# Nanobody mutations against ribosomal protein uL23

The site on uL23, a large ribosomal subunit protein from Polaromonas sp., posed a mixed chemical problem. A binder had to cover nonpolar side chains spread over helices, strands and loops, while also finding hydrogen-bond partners for exposed backbone.

Target sequence: MSAVNSKTKFDEGRLMQVLVAPIVSEKATMIADKTNAVTFKVLQDATKFEIKAAVQLMFKVDVQSVAVLNIKGKTKRFGKSVGRRDNIRKAYVTLKPGQELNLGGESA

Starting nanobody: QVQLVETGGGSVQAGDSLTLSCAASERLSNLLVLGWYRQVPGKEREPVAALYVRVDKPNYADSVEGRFTISRDNAKNTMYLRMSSLKPEDTAVYYCAAVKLSSSGYLNLYWGQGTQVTVSS

Modelled complex:
């Protein structure tokens, strides 16, 4: 075993960068009201696991699930599309409904 | 209901600086994310800067990193976007936004009315 004390991939600096910004279109607002989900623009190489950890770290909430979606940008010049990475990566993060009120970071 | 009111928009020339302000109707510490977004007619509103309140960490869109700074004054319930080295491509309506966790554990999103920023060559 050659790993030292950094077996975990979770660097707090990395996690703080994963959530680029909430996506705050009218559609994202309607989804959040109906499905207890929040939508974020995230780093293009962010994994679902990193996204879940970032939300729990930055908001002190419990996350139920994460779904990701890659969206091509507005570039329409089909001689030069970005083939392996989309321009926008979105995450739909479903929070556990909080009758326990996970505000402030306590979960019990 | 969180009310957000932007001020500070206007017309400037390329290379100028401009600072936007956004007053909130409640304490900023009650909010999870403070954000600035912009919209060009015919396009979707895009994020410019976000401040994650509980960890006090700003993030910026690539197109503005190094030029724009989000900040806040908790005593005044006001967030700011300082924009420097402005370019014509920064011309847009700028909106402040906030994400709040409701008492039932849902995330709610609130918008300001928008303020126009125009950058001429």

All structures and outcomes here were model predictions, and experiments might show different effects on binding. Residues are numbered sequentially along each chain, not by an antibody scheme.

In the starting model, the nanobody's CDR1 covered target Pro22 and Phe59, CDR2 lay along Met16, Leu19 and Met58, and CDR3 reached Asn36, Val38 and Leu95. Each mutant was built on the best design so far and compared with it.

## Serine in place of Gly105, leucine in place of Tyr106

With serine in place of Gly105 and leucine in place of Tyr106, both in CDR3, the nanobody was a better predicted binder. The glycine had only grazed the target, whereas serine rested against target Pro97 and Gln99 and hydrogen-bonded to the backbone of Gly98 and Gln99. Leucine gave up the tyrosine's contact with target Asn36. This mutant could not separate the two effects, and both mutations were carried forward.

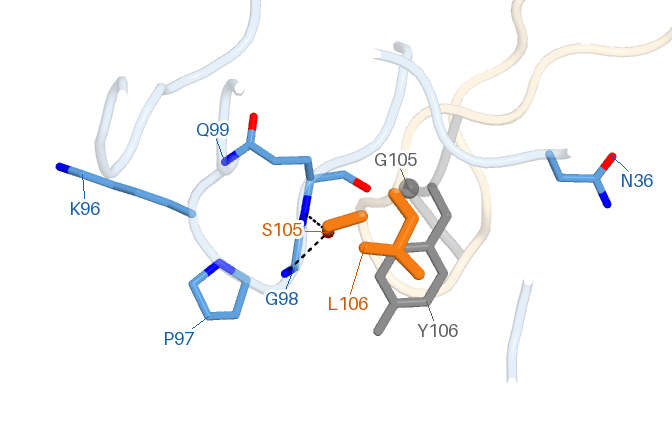
Serine in place of Gly105 and leucine in place of Tyr106 near target Asn36 and Lys96 to Gln99, with old side chains gray, new ones orange and target residues blue. The close-ups each come from a single predicted structure, whose polar contacts are dashed; only those that persist from model to model count as bonds in the text.

## Phenylalanine in place of Ser29

Phenylalanine in place of CDR1 Ser29 was predicted to boost binding. The serine had no lasting contact, but the ring reached target Leu103, probably burying extra nonpolar surface. Nanobody Arg54 traded a hydrogen bond to the target's Phe59 backbone for contact with target Leu101. The phenylalanine was kept.

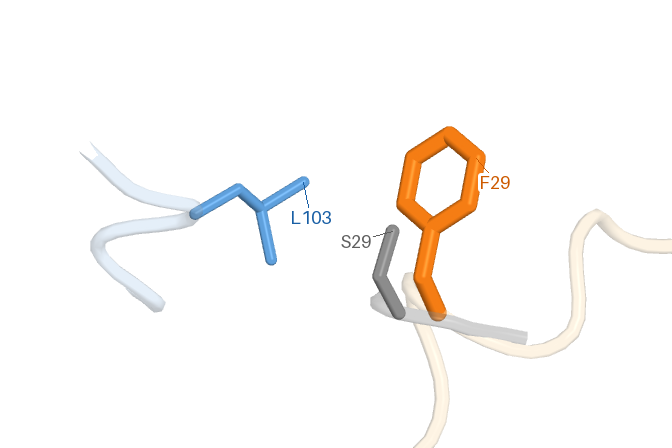
Phenylalanine in place of Ser29, with target Leu103.

## Phenylalanine in place of Leu106, serine in place of Leu107

Phenylalanine in place of Leu106 together with serine in place of Leu107 ranked far worse, and no reliable binding pose emerged. In the best design so far, Leu106 touched target Asn36, and Leu107 covered target Val38, Phe40 and Leu95. A small polar serine would suit that greasy patch poorly, though the phenylalanine may have shared the blame.

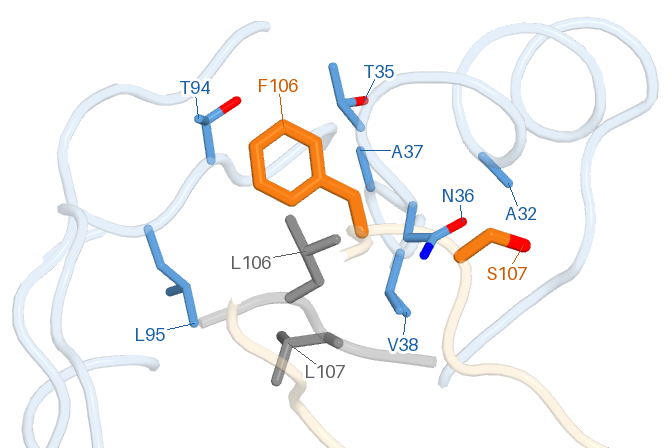
Phenylalanine in place of Leu106 and serine in place of Leu107, overlaid on the earlier pose near target Asn36, Val38 and Leu95.

## Tyrosine in place of Leu32

Tyrosine in place of CDR1 Leu32 was expected to hurt. It stayed on target Phe59 but exchanged target Leu101 for Val61. Nanobody Ser105 lost its hydrogen bonds to target Gly98 and Gln99, suggesting that the larger ring disturbed the neighbouring target loop.

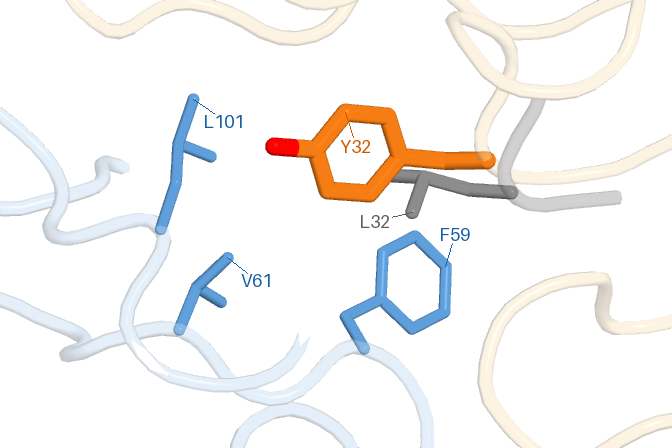
Tyrosine in place of Leu32, with target Phe59, Val61 and Leu101.

## Tyrosine in place of Leu106

Restoring tyrosine in place of Leu106 gave a poorer predicted binder. Either side chain touched target Asn36, and nanobody Arg54 lost target Leu101. The contacts explained little, but this reversal showed that leucine was favored in its own right.

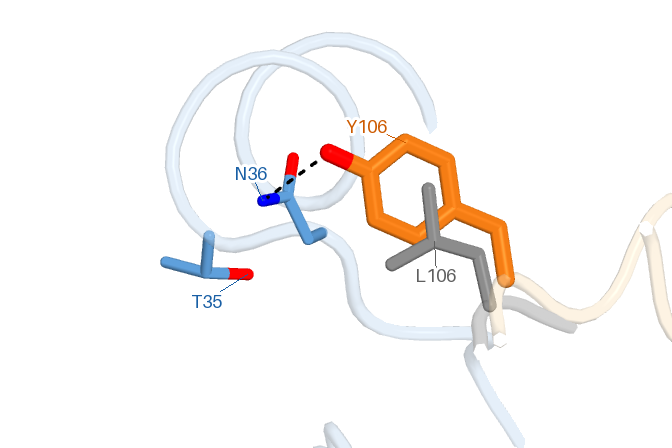
Tyrosine in place of Leu106, with target Thr35 and Asn36.

## Isoleucine in place of Leu107

Isoleucine in place of CDR3 Leu107 was expected to enhance affinity. It kept target Val38 and Leu95, exchanged Phe40 for Ala32, and formed a hydrogen bond to Asn36 through its own backbone. The pose shifted, bringing nanobody Ala97 onto target Val24 and nanobody Leu109 onto target Ala28, while Arg54 regained its bond to the Phe59 backbone and Ser105 lost its bond to Gly98. Branching nearer the backbone may have seated CDR3 more snugly. This mutant became the best design so far.

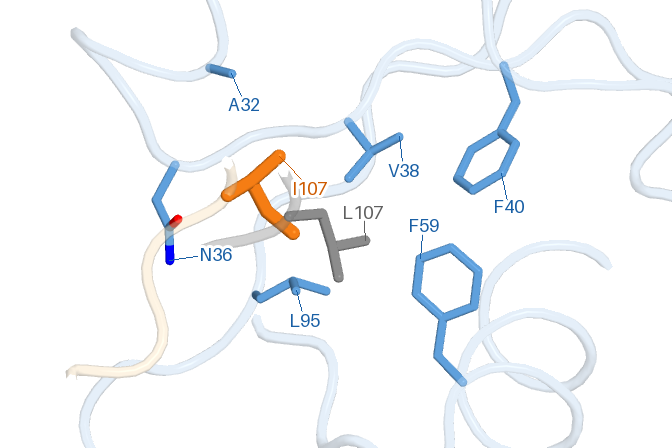
Isoleucine in place of Leu107, with target Ala32, Asn36, Val38, Phe40 and Leu95.

## Tyrosine in place of Leu32, proline in place of Ala50

Combining tyrosine in place of Leu32 with proline in place of CDR2 Ala50 was predicted to diminish binding sharply, leaving no dependable pose. The leucine had rested on target Phe59 and the alanine on target Ala21. Proline lacks a backbone NH and could have distorted its strand, but it was not tested alone.

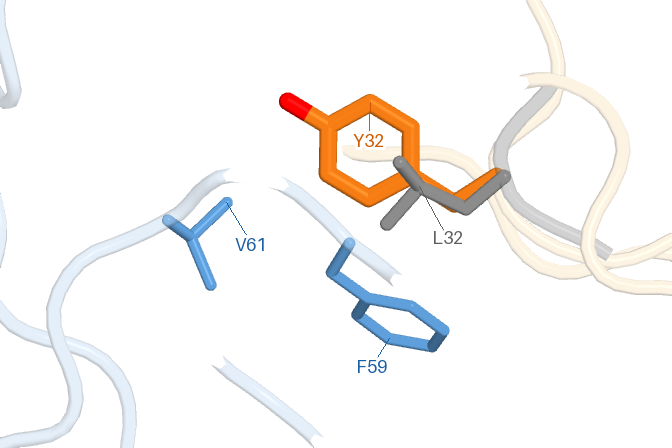
Tyrosine in place of Leu32, overlaid on the earlier pose beside target Phe59 and Val61.

## Tyrosine in place of Leu32, glycine in place of Ser105

Tyrosine in place of Leu32 with glycine in place of Ser105 left predicted binding essentially unchanged. The tyrosine added target Leu103 to its Phe59 contact. Glycine kept the backbone hydrogen bond to target Asn36 but lost the serine's bond to Gln99, while nanobody Leu101 gained target Phe59 and Leu95. Gains and losses may have cancelled, and neither mutation was kept.

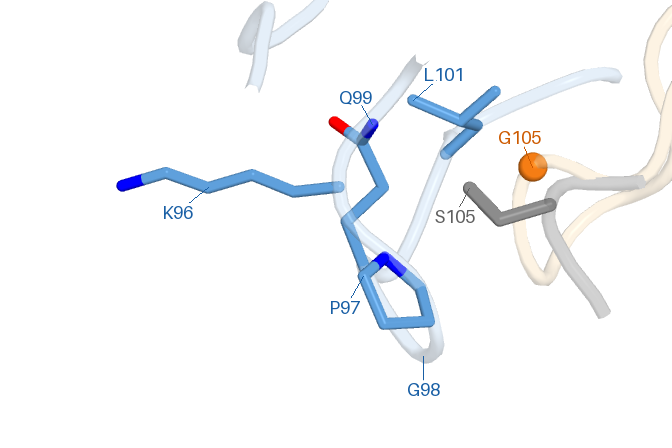
Glycine in place of Ser105, with target Lys96 to Gln99 and Leu101.

## Tyrosine in place of Ser103

Tyrosine in place of CDR3 Ser103 made a much poorer predicted binder. The serine had no persistent contact, and the ring only brushed target Glu100 and Leu103, so the contacts did not account for the drop.

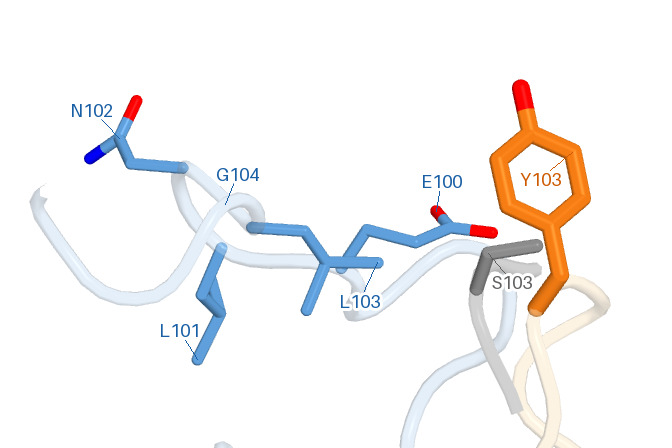
Tyrosine in place of Ser103, with target Glu100 to Gly104.

## Tyrosine in place of Leu106, beside Ile107

On the Ile107 background, tyrosine in place of Leu106 was expected to reduce affinity greatly. The ring added target Lys34 to the Asn36 contact, but nanobody Ile107 lost target Ala32, and nanobody Tyr37 and Ala97 lost target Val24. Reaching further along the surface seemed to cost nonpolar packing elsewhere.

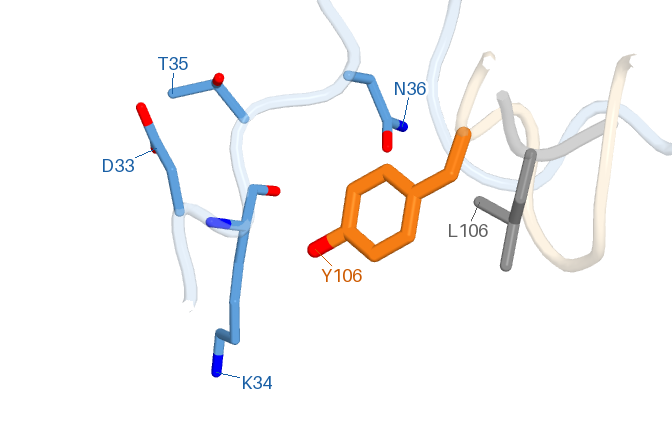
Tyrosine in place of Leu106, with target Asp33 to Asn36.

## Tyrosine in place of Leu32, with Ile107 present

Tyrosine in place of Leu32, now the only mutation, ranked far worse. It still met target Phe59, but the pose moved: nanobody Tyr37 lost its packing against target Pro22, Ala97 left Val24, and Arg54 lost its bond to the Phe59 backbone. Since the same tyrosine had been tolerated alongside Gly105, that glycine may have given the interface freedom to accommodate it.

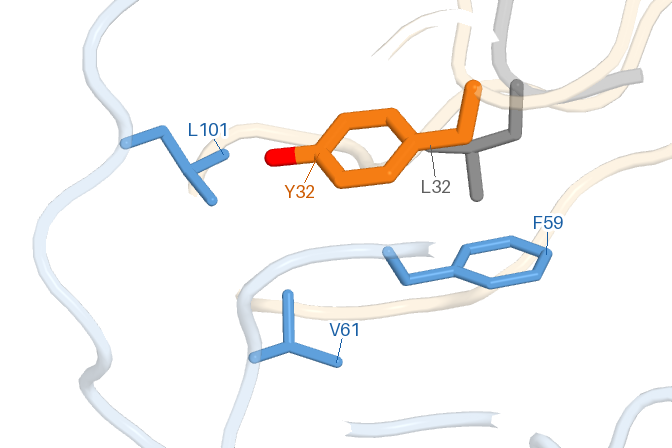
Tyrosine in place of Leu32, with target Phe59, Val61 and Leu101.

## Glutamate in place of Ile107

Glutamate in place of Ile107 was predicted to diminish binding severely, and the complex had no trustworthy pose. Isoleucine had covered target Ala32, Val38 and Leu95. Burying a carboxylate there would probably strip away its water without supplying a countercharge.

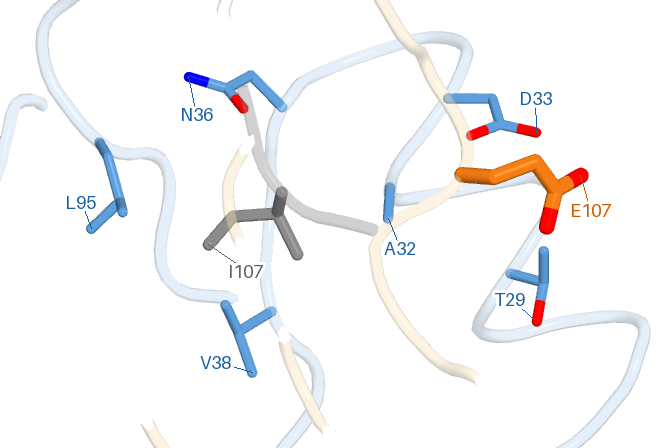
Glutamate in place of Ile107, overlaid on the earlier pose near target Ala32, Asn36, Val38 and Leu95.

## Tyrosine in place of Leu32 and Leu106

Tyrosine in place of both Leu32 and Leu106 was expected to hurt badly. Neither ring held a steady contact, whereas the leucines had touched target Phe59 and Asn36, respectively. Each mutation had also ranked far worse alone on this background.

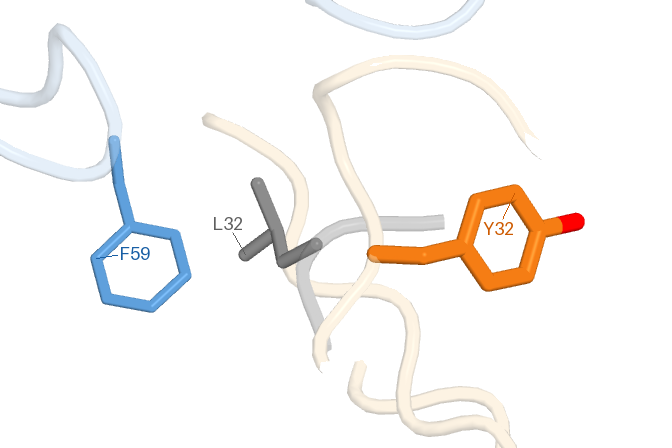
Tyrosine in place of Leu32, with target Phe59.

## Threonine in place of Arg27

With threonine in place of CDR1 Arg27, the nanobody was a far poorer predicted binder. Neither residue engaged the target consistently. A change in loop shape or charge was possible, but the contacts offered no explanation.

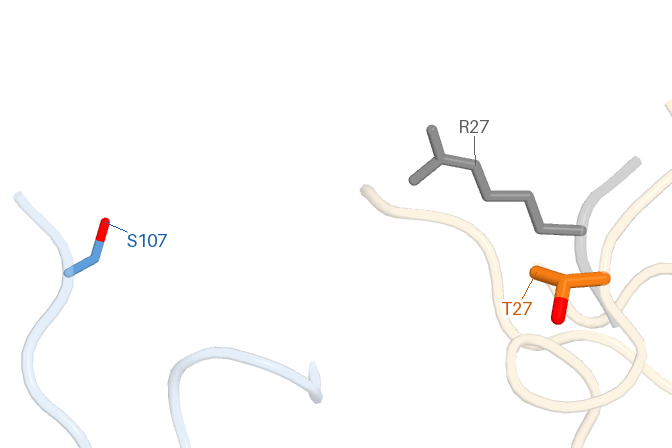
Threonine in place of Arg27, with target Ser107.

## Methionine in place of Leu106

Methionine in place of Leu106 ranked much worse. The contact with target Asn36 disappeared and the pose shifted, with nanobody Tyr37, Ala50 and Lys57 losing their packing against target Pro22, Ala21 and Met58, respectively. Given the tyrosine results too, leucine's compact, branched shape probably mattered more than hydrophobicity alone.

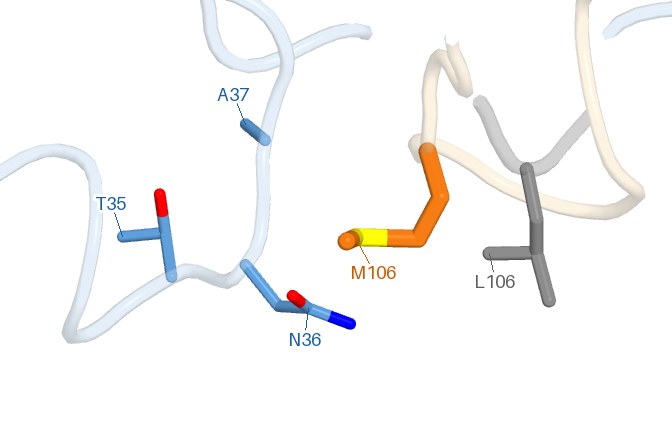
Methionine in place of Leu106, with target Thr35 to Ala37.

## Isoleucine in place of Leu101

Isoleucine in place of the nanobody's CDR3 Leu101 was expected to reduce affinity. It settled against target Leu95, where leucine had only skimmed Val61 and Leu95, but nanobody Arg54 lost its hydrogen bond to the target's Phe59 backbone. Closer local packing apparently did not repay changes elsewhere.

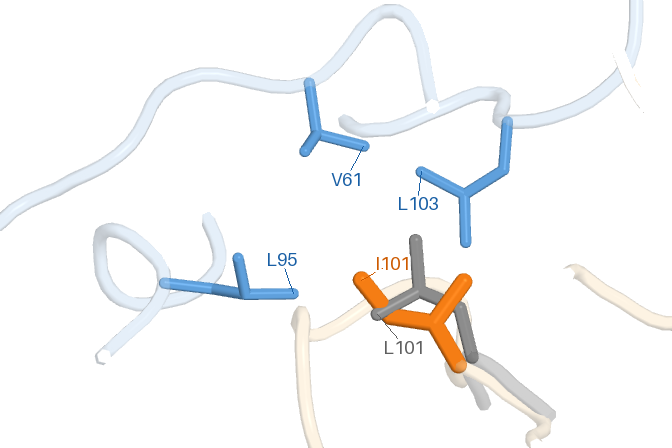
Isoleucine in place of Leu101, with target Val61, Leu95 and Leu103.

## Phenylalanine in place of Arg54, glutamine in place of Ser105

Phenylalanine in place of CDR2 Arg54 plus glutamine in place of Ser105 was predicted to diminish binding substantially. The ring touched target Met58, Lys60 and Leu103 but could not reproduce arginine's hydrogen bond to the Phe59 backbone. Glutamine lost the bonds to target Asn36 and Gln99, and the pose moved. Either loss of polar anchoring could have been responsible.

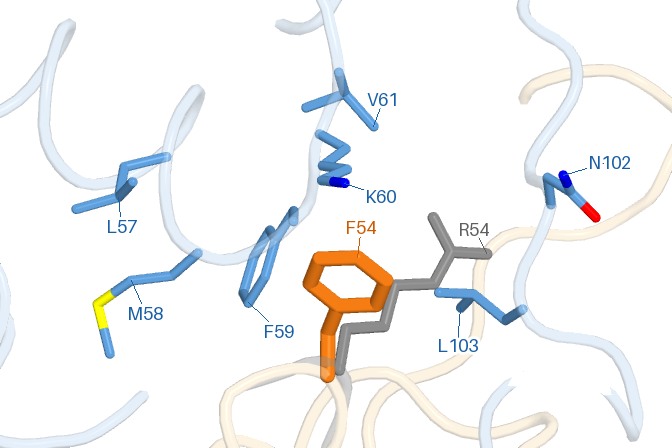
Phenylalanine in place of Arg54, with target Leu57 to Val61, Asn102 and Leu103.

## Glycine in place of Ser103

Glycine in place of Ser103 ranked far worse. Neither residue made a stable contact, although nanobody Leu101 newly met target Leu101. As both a larger and a smaller replacement had fared poorly, serine may have supported the shape of CDR3, which the contacts could not confirm.

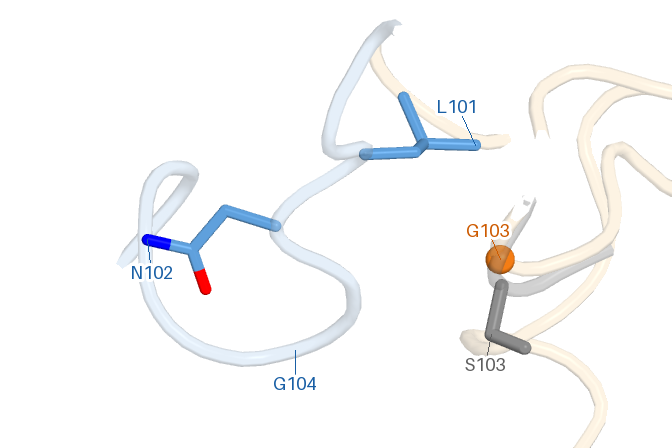
Glycine in place of Ser103, with target Leu101, Asn102 and Gly104.

## Threonine in place of Pro58, tyrosine in place of Leu106

Threonine in place of CDR2 Pro58 with tyrosine in place of Leu106 was expected to hurt considerably. Position 58 had no regular target contact before or after, and the tyrosine only grazed target Asn36. Nanobody Ala97 and Ile107 lost target Val24 and Ala32, as with Tyr106 alone, so threonine's own effect remained unclear.

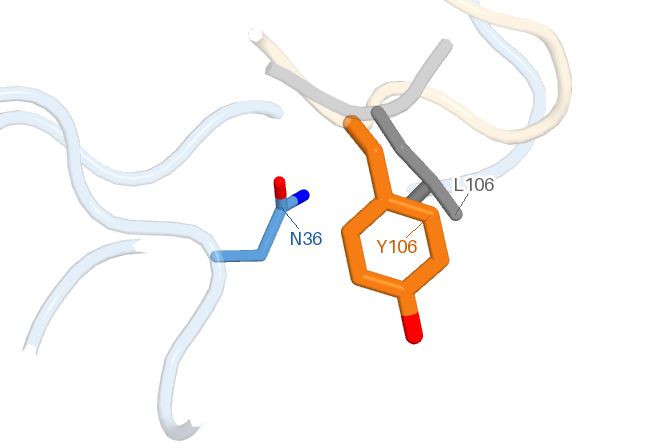
Tyrosine in place of Leu106, with target Asn36.

## The best design overall

The best design carried phenylalanine in place of Ser29, serine in place of Gly105, leucine in place of Tyr106 and isoleucine in place of Leu107. It was a far better predicted binder than the start, with a confidently modelled interface.

Final nanobody: QVQLVETGGGSVQAGDSLTLSCAASERLFNLLVLGWYRQVPGKEREPVAALYVRVDKPNYADSVEGRFTISRDNAKNTMYLRMSSLKPEDTAVYYCAAVKLSSSSLINLYWGQGTQVTVSS

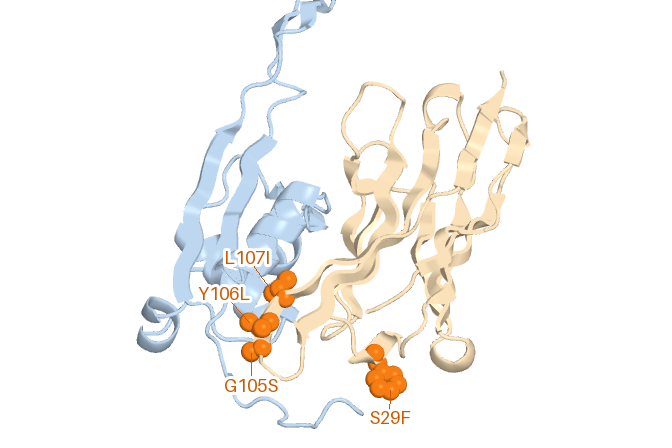
The whole final complex, with the target pale blue, the nanobody pale orange and side chains that differ from the start as orange spheres.

## What this target wants from a binder

The predictions favored branched, nonpolar side chains in CDR3: isoleucine at 107 over target Ala32, Val38 and Leu95, and leucine at 106 beside target Asn36. In CDR1, they favored leucine at 32 against target Phe59 and phenylalanine at 29. That ring met target Ala108 in the final model, having earlier met Leu103, so its partner was less certain.

Hydrogen bonds to the target's backbone came from nanobody Tyr37 to Pro22, Tyr52 to Leu19, Asn59 to Met16 and Leu19, Arg54 to Phe59, and Ser105 to Gln99. Nanobody Val33 and Val99 covered target Pro22, while Leu109 and Trp111 covered target Val24. Of these residues, only Arg54 and Ser105 were varied, and neither alone.

The predictions disfavored charge at nanobody position 107, tyrosine or methionine at 106, isoleucine at 101, and tyrosine at 32 while Ser105 was present. They also favored leaving Arg27 and Ser103 alone, even though neither made a steady contact with the target.